# Varying the side chains of a minibinder against a phage head-tail adapter protein

The target was a phage head-tail adapter protein: MWNHEITLIAKKITGKDKLKQNITEEVKTVLLCRKKSITRSEFYQANQSGIRPSLVVDIRNFEYDNQELAEFEGERYRILKTYPVDLETLELTMTEKLS

The starting design was an 88-residue minibinder: SNLGPAERKARNEARLAIIFPKLKPFRKAFVKEHNFSAKDRMEIQDLMPEIAKRIVWGKSSSEAQKKLSKYMSKKTMKALLNIIYGVL

Modelled complex:
């Protein structure tokens, strides 16, 4: 059921400060998504690799522009991988971003 | 047509594989020019490929076109249909 919201977050370099360090801003896109269960195989493989997926969702793929971050239910996530489920649907596998 | 069912399915799926990448930039440009909600953008996103599927399989797309027409002009709808029919 496509009844959850996810915010995709891109960081865009908008300039440099006086110390020639990048000034960035976040560009946010709110999408509807479908929450999916994390499989037993994914959980086991992540435990061995040290990077534990904590959220898997499907989105419609036309607004995905290679964002690396997302926000779901007030928490930030890093997008670990994408998988095209079909011609119009993209699966996002994500891990909770720990400060 | 001389095509059997399996060959017709393969041909139609190949046509959709060409059409859908062309639909993505069209949809992106269209929604960028408007302030649609996430819900309306999802409906628009679902209706455009539905119309393409129906046309490719020779089924009526009139109800899907009617639903989509509340979001766009007749000129924009014609542009969408030209993308689809241009592949056939």
């Amino acid at each position: 059921m496509w009844n959850h919201e996810i915010t995709l977050i891109a960081k865009k370099i908008t300039g440099k400060d006086k110390l020639k360090q990048n000034i960035t801003e976040e560009v946010k896109t709110v999408l509807l998504c479908r929450k999916k269960s994390i499989t037993r195989s994914e959980f086991y493989q992540a435990n061995q690799s040290g990077i534990r997926p904590s959220l898997v969702v499907d989105i419609r793929n036309f607004e995905y522009d290679n964002q690396e971050l997302a926000e779901f239910e007030g928490e930030r996530y890093r997008i670990l991988k994408t998988y095209p489920v079909d011609l119009e649907t993209l699966e996002l596998t994500m891990t909770e971003k720990l400060s | 047509s001389n095509l059997g069912p399996a060959e017709r399915k393969a041909r139609n799926e190949a046509r959709l594989a060409i059409i859908f990448p062309k639909l993505k930039p069209f949809r992106k440009a269209f929604v960028k020019e408007h302030n649609f909600s996430a819900k309306d953008r999802m409906e628009i996103q679902d209706l455009m490929p539905e119309i393409a599927k129906r046309i490719v399989w020779g089924k009526s797309s009139s109800e899907a076109q009617k639903k989509l027409s509340k979001y766009m002009s007749k000129k924009t709808m014609k542009a969408l249909l030209n993308i689809i029919y241009g592949v056939l």

The site on the target combined the strand residues Thr29, Val30, Leu31, Leu32 and Arg60 with the loop residues Trp2, Asn61 through Asp65, Leu87 and Glu88. All structures and effects on binding described here were computed, not measured in a laboratory.

Each trial made one or two mutations in the incumbent, the best binder so far, and was compared with it. The starting design could not be placed reliably on the target, so its residues had no assignable contacts.

## The binder's first and second helices

Trial 1 changed leucine 16 to tryptophan in helix 1 and methionine 42 to tyrosine in helix 2, and the result was a decline in predicted binding. The variant had no reliable placement either, so neither mutation could be singled out.

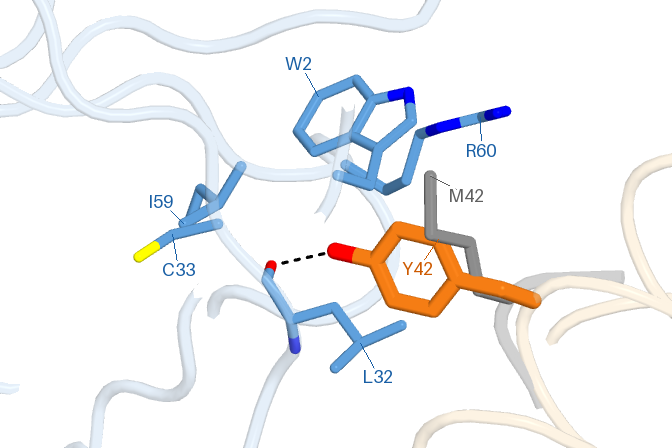
Methionine 42 to tyrosine, with the old side chain gray, the new one orange, and target residues including Trp2, Leu32 and Arg60 blue. Throughout, dashed lines are the polar contacts of just the one model drawn; the text counts only contacts that most of the models share.

Trial 2 paired lysine 24 to leucine in helix 1 with arginine 41 to aspartate in helix 2. Relative to the incumbent, predicted affinity was lowered. The pair made the binder less positive against a site with several acidic residues, but no dependable contacts supported that explanation.

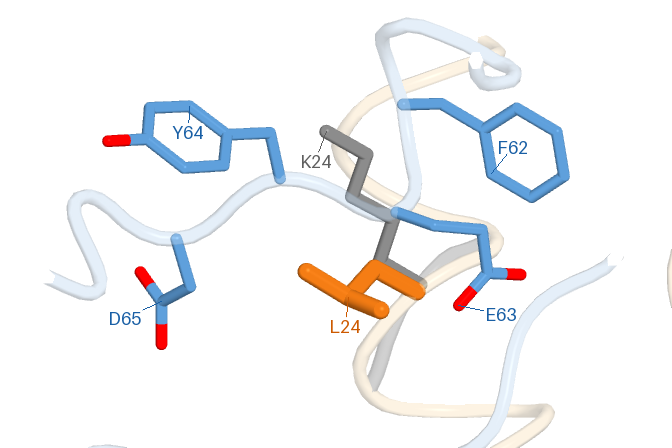
Lysine 24 to leucine near target Phe62 through Asp65, with the old binder laid onto the new pose.

In trial 3 the binder was altered by arginine 27 to aspartate in helix 1 and arginine 41 to leucine. Its modelled grip loosened. Positive charge was again lost, and the geometry stayed uncertain.

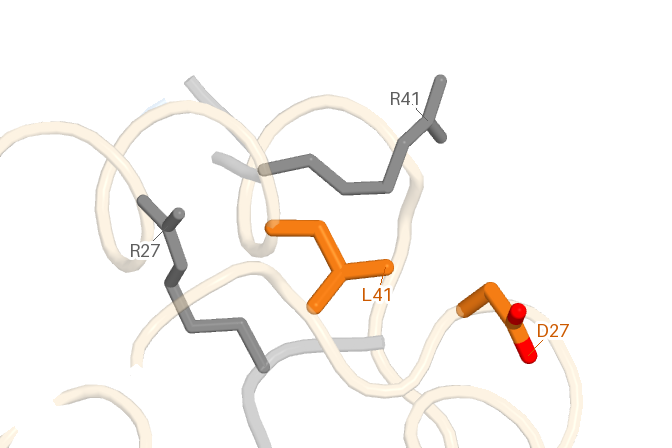
Arginine 27 to aspartate and arginine 41 to leucine, overlaid in the new pose, with no target residue close enough to draw.

Trial 4 changed phenylalanine 20 to proline in helix 1. According to the model, binding was about the same. Proline usually disturbs a helix, but a tie between two uncertainly placed designs said little about that cost.

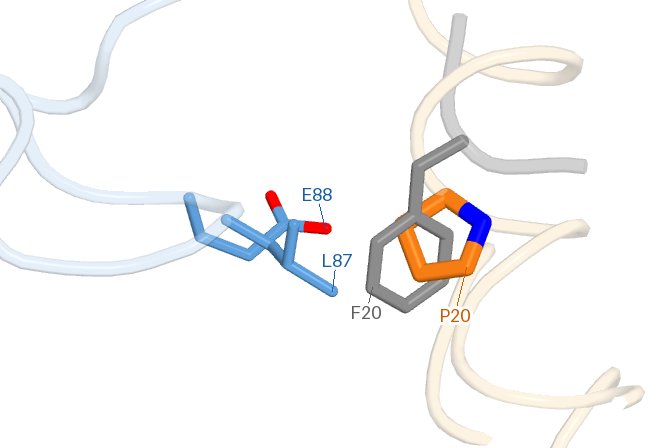
Phenylalanine 20 to proline beside target Leu87 and Glu88.

Trial 5 evaluated lysine 22 to glutamate in helix 1 with methionine 42 to phenylalanine, and the prediction was neutral. No trustworthy interface emerged to explain it.

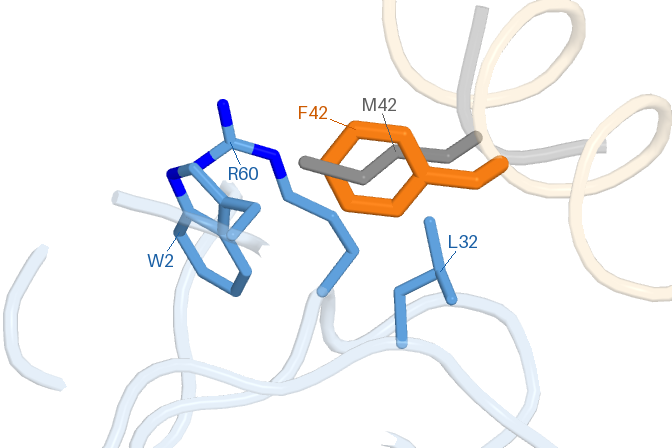
Methionine 42 to phenylalanine near target Trp2, Leu32 and Arg60.

Bearing phenylalanine 20 to tyrosine and arginine 41 to tyrosine, the binder of trial 6 was predicted to bind less strongly. Neither new ring could be assigned a partner.

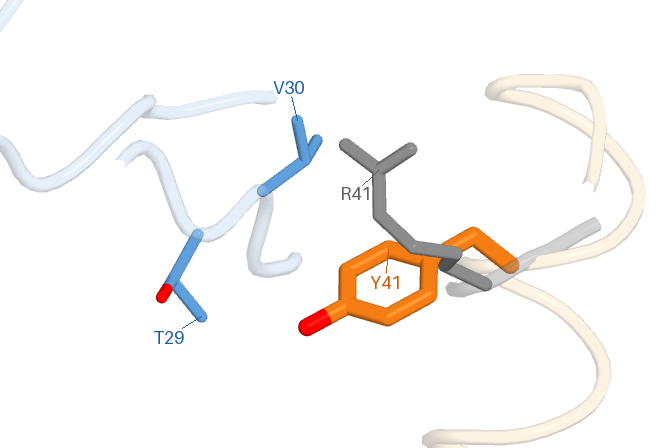
Arginine 41 to tyrosine near target Thr29 and Val30, with the old binder laid onto the new pose.

Trial 7 introduced methionine 42 to alanine alone, and computed binding declined. Alanine offers much less surface for packing, a plausible cause that the uncertain structure could not confirm.

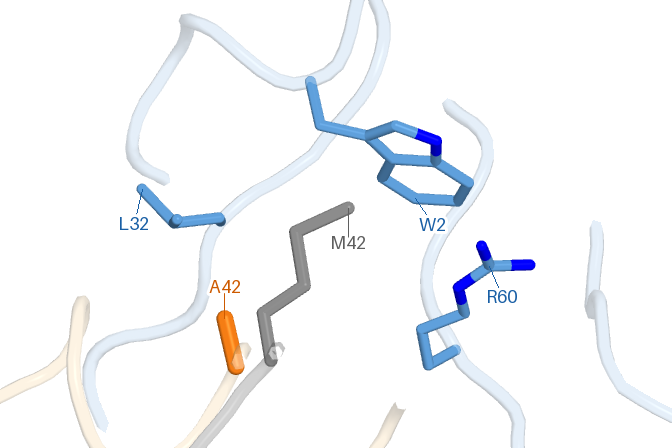
Methionine 42 to alanine near target Trp2, Leu32 and Arg60.

Trial 8 considered arginine 41 to tryptophan. Predicted affinity fell below the incumbent's. A flexible cation had become a bulky neutral ring, though where it sat was unresolved.

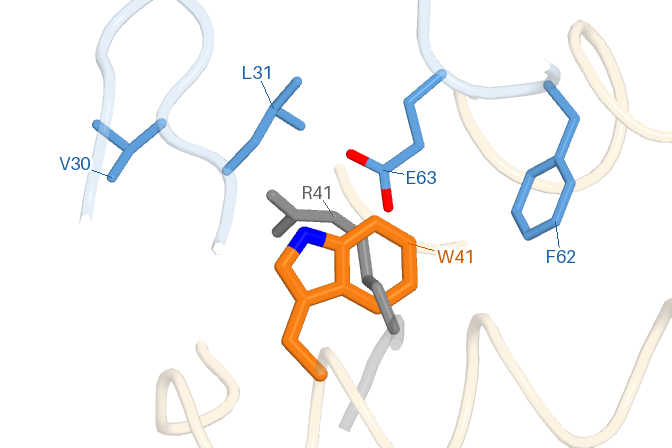
Arginine 41 to tryptophan with target Val30, Leu31, Phe62 and Glu63.

Trial 9 altered arginine 41 to lysine, and the modelled hold weakened. Since lysine kept the charge, arginine's reach or hydrogen bonding may have mattered, although no reliable contacts showed this.

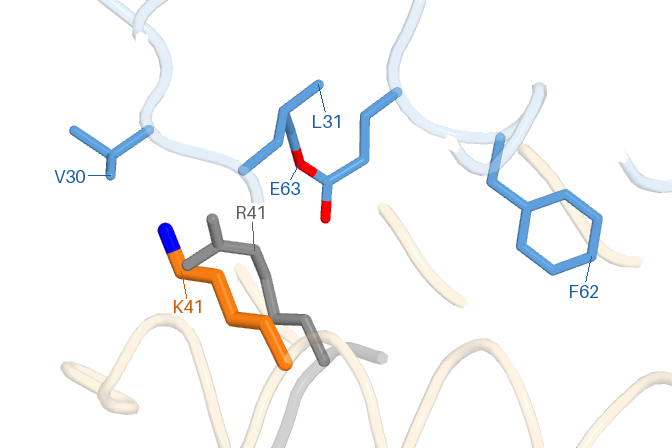
Arginine 41 to lysine with target Val30, Leu31, Phe62 and Glu63.

Trial 10 combined alanine 38 to valine with arginine 41 to histidine, both in helix 2. According to the model, binding decreased, with no settled interface to say why. The starting design remained the incumbent.

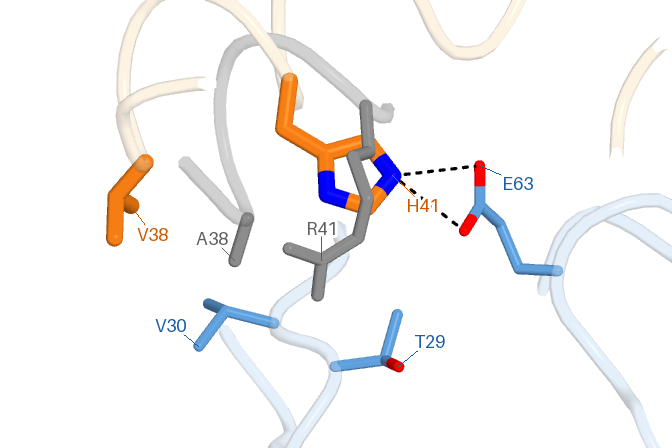
Alanine 38 to valine and arginine 41 to histidine, overlaid in the new pose near target Thr29, Val30 and Glu63.

## Around target Phe62 and Glu63

Trial 11 evaluated arginine 27 to phenylalanine, replacing a residue with no assignable partner. The prediction was strongly favorable, and the variant became the incumbent. The binder now had a credible placement, with its Phe27 lying against target Phe62 and Glu63. An aromatic ring probably suited the exposed ring of Phe62 better than a flexible, charged chain had, helping to anchor helix 1.

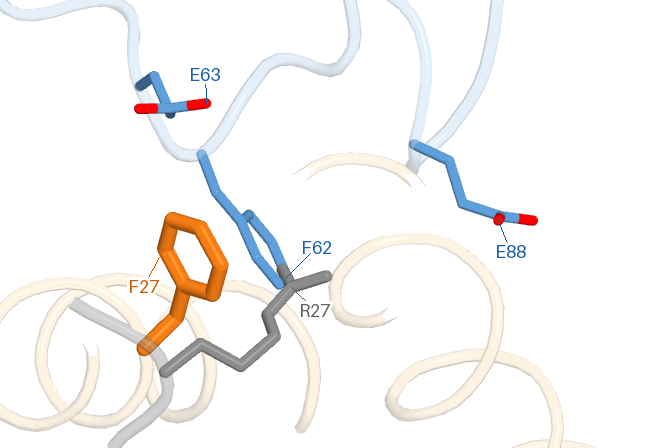
Arginine 27 to phenylalanine with target Phe62, Glu63 and Glu88.

Trial 12 changed arginine 41 to tyrosine. In the new incumbent, Arg41 hydrogen-bonded to the backbone of target Val30 and rested against target Glu63, forming a salt bridge with it. Bearing tyrosine, the binder was predicted to bind far less strongly, and its placement became uncertain again. Tyrosine presumably could not link strand and loop as arginine's charged, hydrogen-donating tip had.

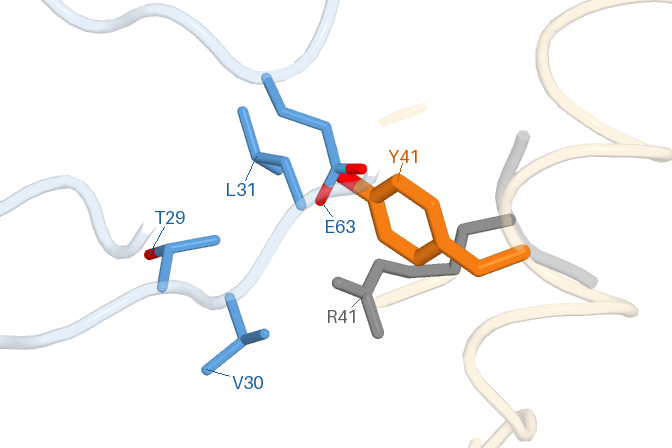
Arginine 41 to tyrosine near target Thr29, Val30, Leu31 and Glu63, with the variant laid onto the earlier pose.

## Around target Leu87 and Glu88

Trial 13 introduced phenylalanine 20 to tyrosine, where the old ring leaned on target Leu87 and Glu88. There was no real shift in predicted binding, so the incumbent stood. Tyr20 kept both contacts and added a hydrogen bond to target Glu88, which may have merely replaced bonds to water.

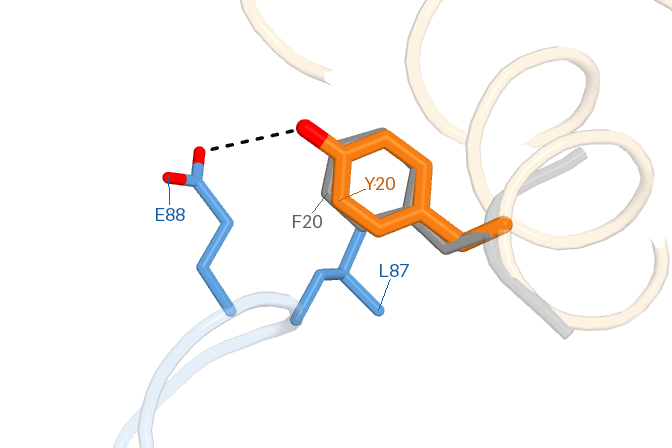
Phenylalanine 20 to tyrosine beside target Leu87 and Glu88.

Trial 14 considered lysine 53 to arginine in helix 2, where the lysine formed a salt bridge with target Glu88. Predicted affinity was essentially level, and the mutation was not kept. Arg53 preserved the bridge, while binder Gln45 gained contact with target Glu63. Either cation apparently served here.

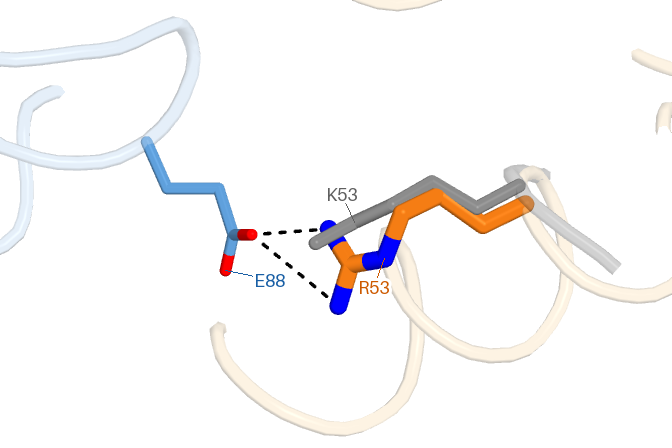
Lysine 53 to arginine beside target Glu88.

## The target's strands and neighboring loops

Trial 15 altered methionine 42 to histidine, where the methionine nestled against target Trp2, Leu32 and Arg60. The modelled grip tightened, and His42 joined Phe27 in the incumbent. Histidine touched the same residues, and binder Ala38 came to rest on target Val30. A flat, partly polar ring may have fitted well beside tryptophan and arginine, but the unchanged partners left the cause open.

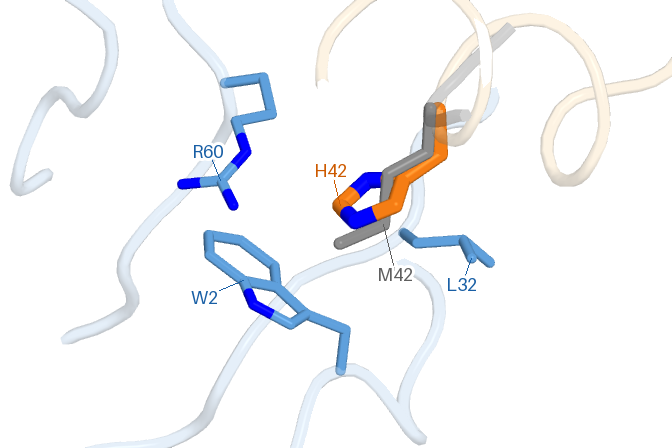
Methionine 42 to histidine with target Trp2, Leu32 and Arg60.

Trial 16 combined phenylalanine 20 to methionine with proline 49 to alanine in helix 2. Phe20 had contacted target Leu87 and Glu88, and Pro49 had pressed on that same glutamate. According to the model, binding increased, and both mutations were carried forward. Met20 kept its predecessor's partners and also reached target Phe62. Ala49 only grazed target Glu88, and binder Gln45 lost a hydrogen bond to target Glu63. Flexible methionine may have spanned the two loops better, and alanine may have steadied the helix, but neither mutation was tried alone.

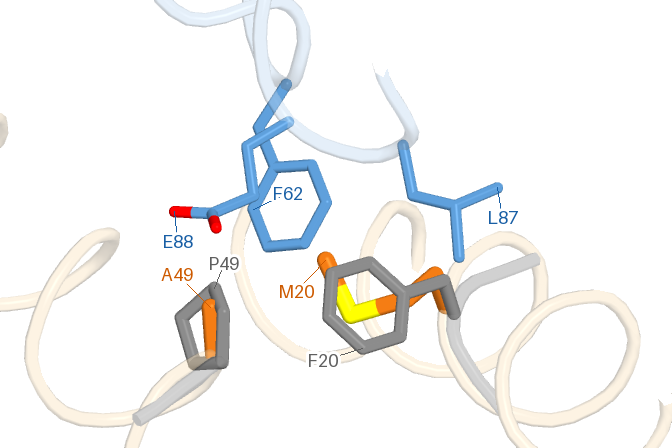
Phenylalanine 20 to methionine and proline 49 to alanine with target Phe62, Leu87 and Glu88.

Trial 17 evaluated arginine 41 to tryptophan, with the arginine still linking target Val30 and Glu63. The prediction was strongly unfavorable, and arginine stayed. Trp41 merely brushed target Glu63. Binder Ala38 gained contact with target Leu32, and binder Gln45 gained hydrogen bonds to target Glu63, but these apparently could not replace the lost salt bridge and backbone bond.

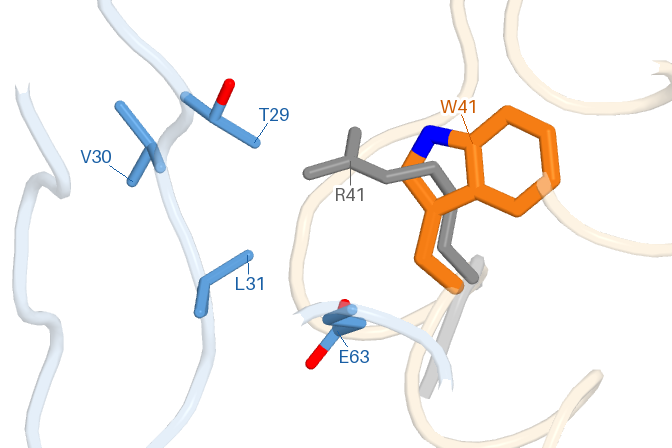
Arginine 41 to tryptophan with target Thr29, Val30, Leu31 and Glu63.

## Helix 1 and target Asp65

Trial 18 changed alanine 17 to tryptophan and lysine 28 to valine. Ala17 had scarcely reached target Leu87, while Lys28 formed a salt bridge with target Asp65. Bearing both mutations, the binder was predicted to bind about as strongly, and the incumbent stood. Binder Trp17 and Leu16 now lay against target Leu87, whereas Val28 lost the bridge and only skimmed target Phe62. A gain may have offset a loss, or both may have mattered little.

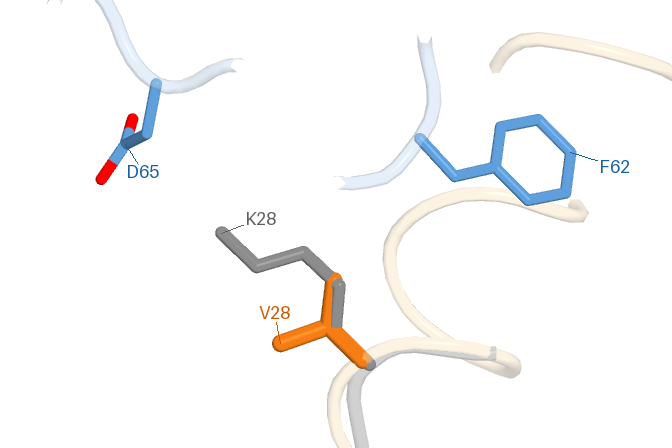
Lysine 28 to valine with target Phe62 and Asp65.

Trial 19 introduced lysine 24 to isoleucine. The lysine had lain along target Phe62, hydrogen-bonded to the backbone of target Tyr64 and paired with target Asp65. Predicted binding did not appreciably shift, and lysine was retained. Ile24 kept only the contact with target Phe62, suggesting that the polar bonds added little or that better nonpolar packing made up for them.

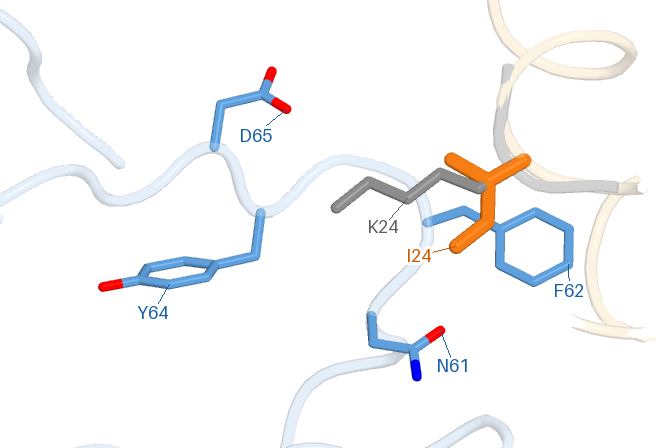
Lysine 24 to isoleucine with target Asn61, Phe62, Tyr64 and Asp65.

## The whole interface

The best design was the variant from trial 16: SNLGPAERKARNEARLAIIMPKLKPFFKAFVKEHNFSAKDRHEIQDLMAEIAKRIVWGKSSSEAQKKLSKYMSKKTMKALLNIIYGVL

It carried Met20, Phe27, His42 and Ala49, had a confidently modelled interface, and ranked far above the start in predicted binding.

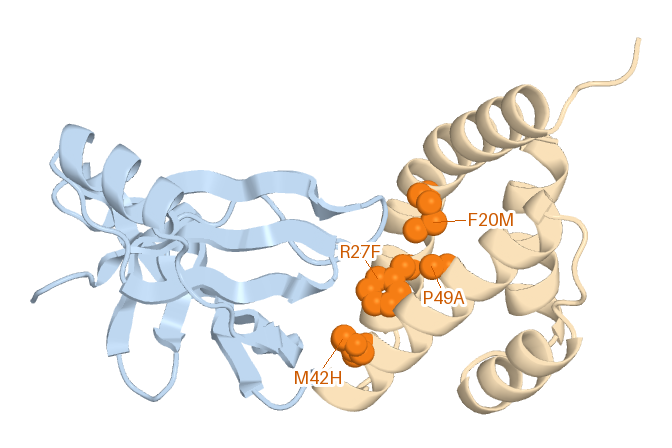
The final complex, with the target pale blue, the binder pale orange and side chains that differ from the start as orange spheres.

The predictions favored two binder residues above all: phenylalanine at 27, against target Phe62 and Glu63, and arginine at 41, joining target Glu63 to the backbone of target Val30. They also favored histidine at 42 beside target Trp2, Leu32 and Arg60, and, as a pair, flexible methionine at 20 with alanine at 49. Binder Leu23 and Gln45 added cover on target Phe62, and binder Asp46 paired with target Arg60, but these were never varied.

The model was more permissive elsewhere, accepting either lysine or arginine at 53 and isoleucine at 24. An extra hydrogen bond from position 20 brought no clear predicted gain. The main thing to avoid was replacing Arg41: every variant that did so fared worse, even with lysine, and aromatic rings there were especially costly once the binder had a defined place on the target.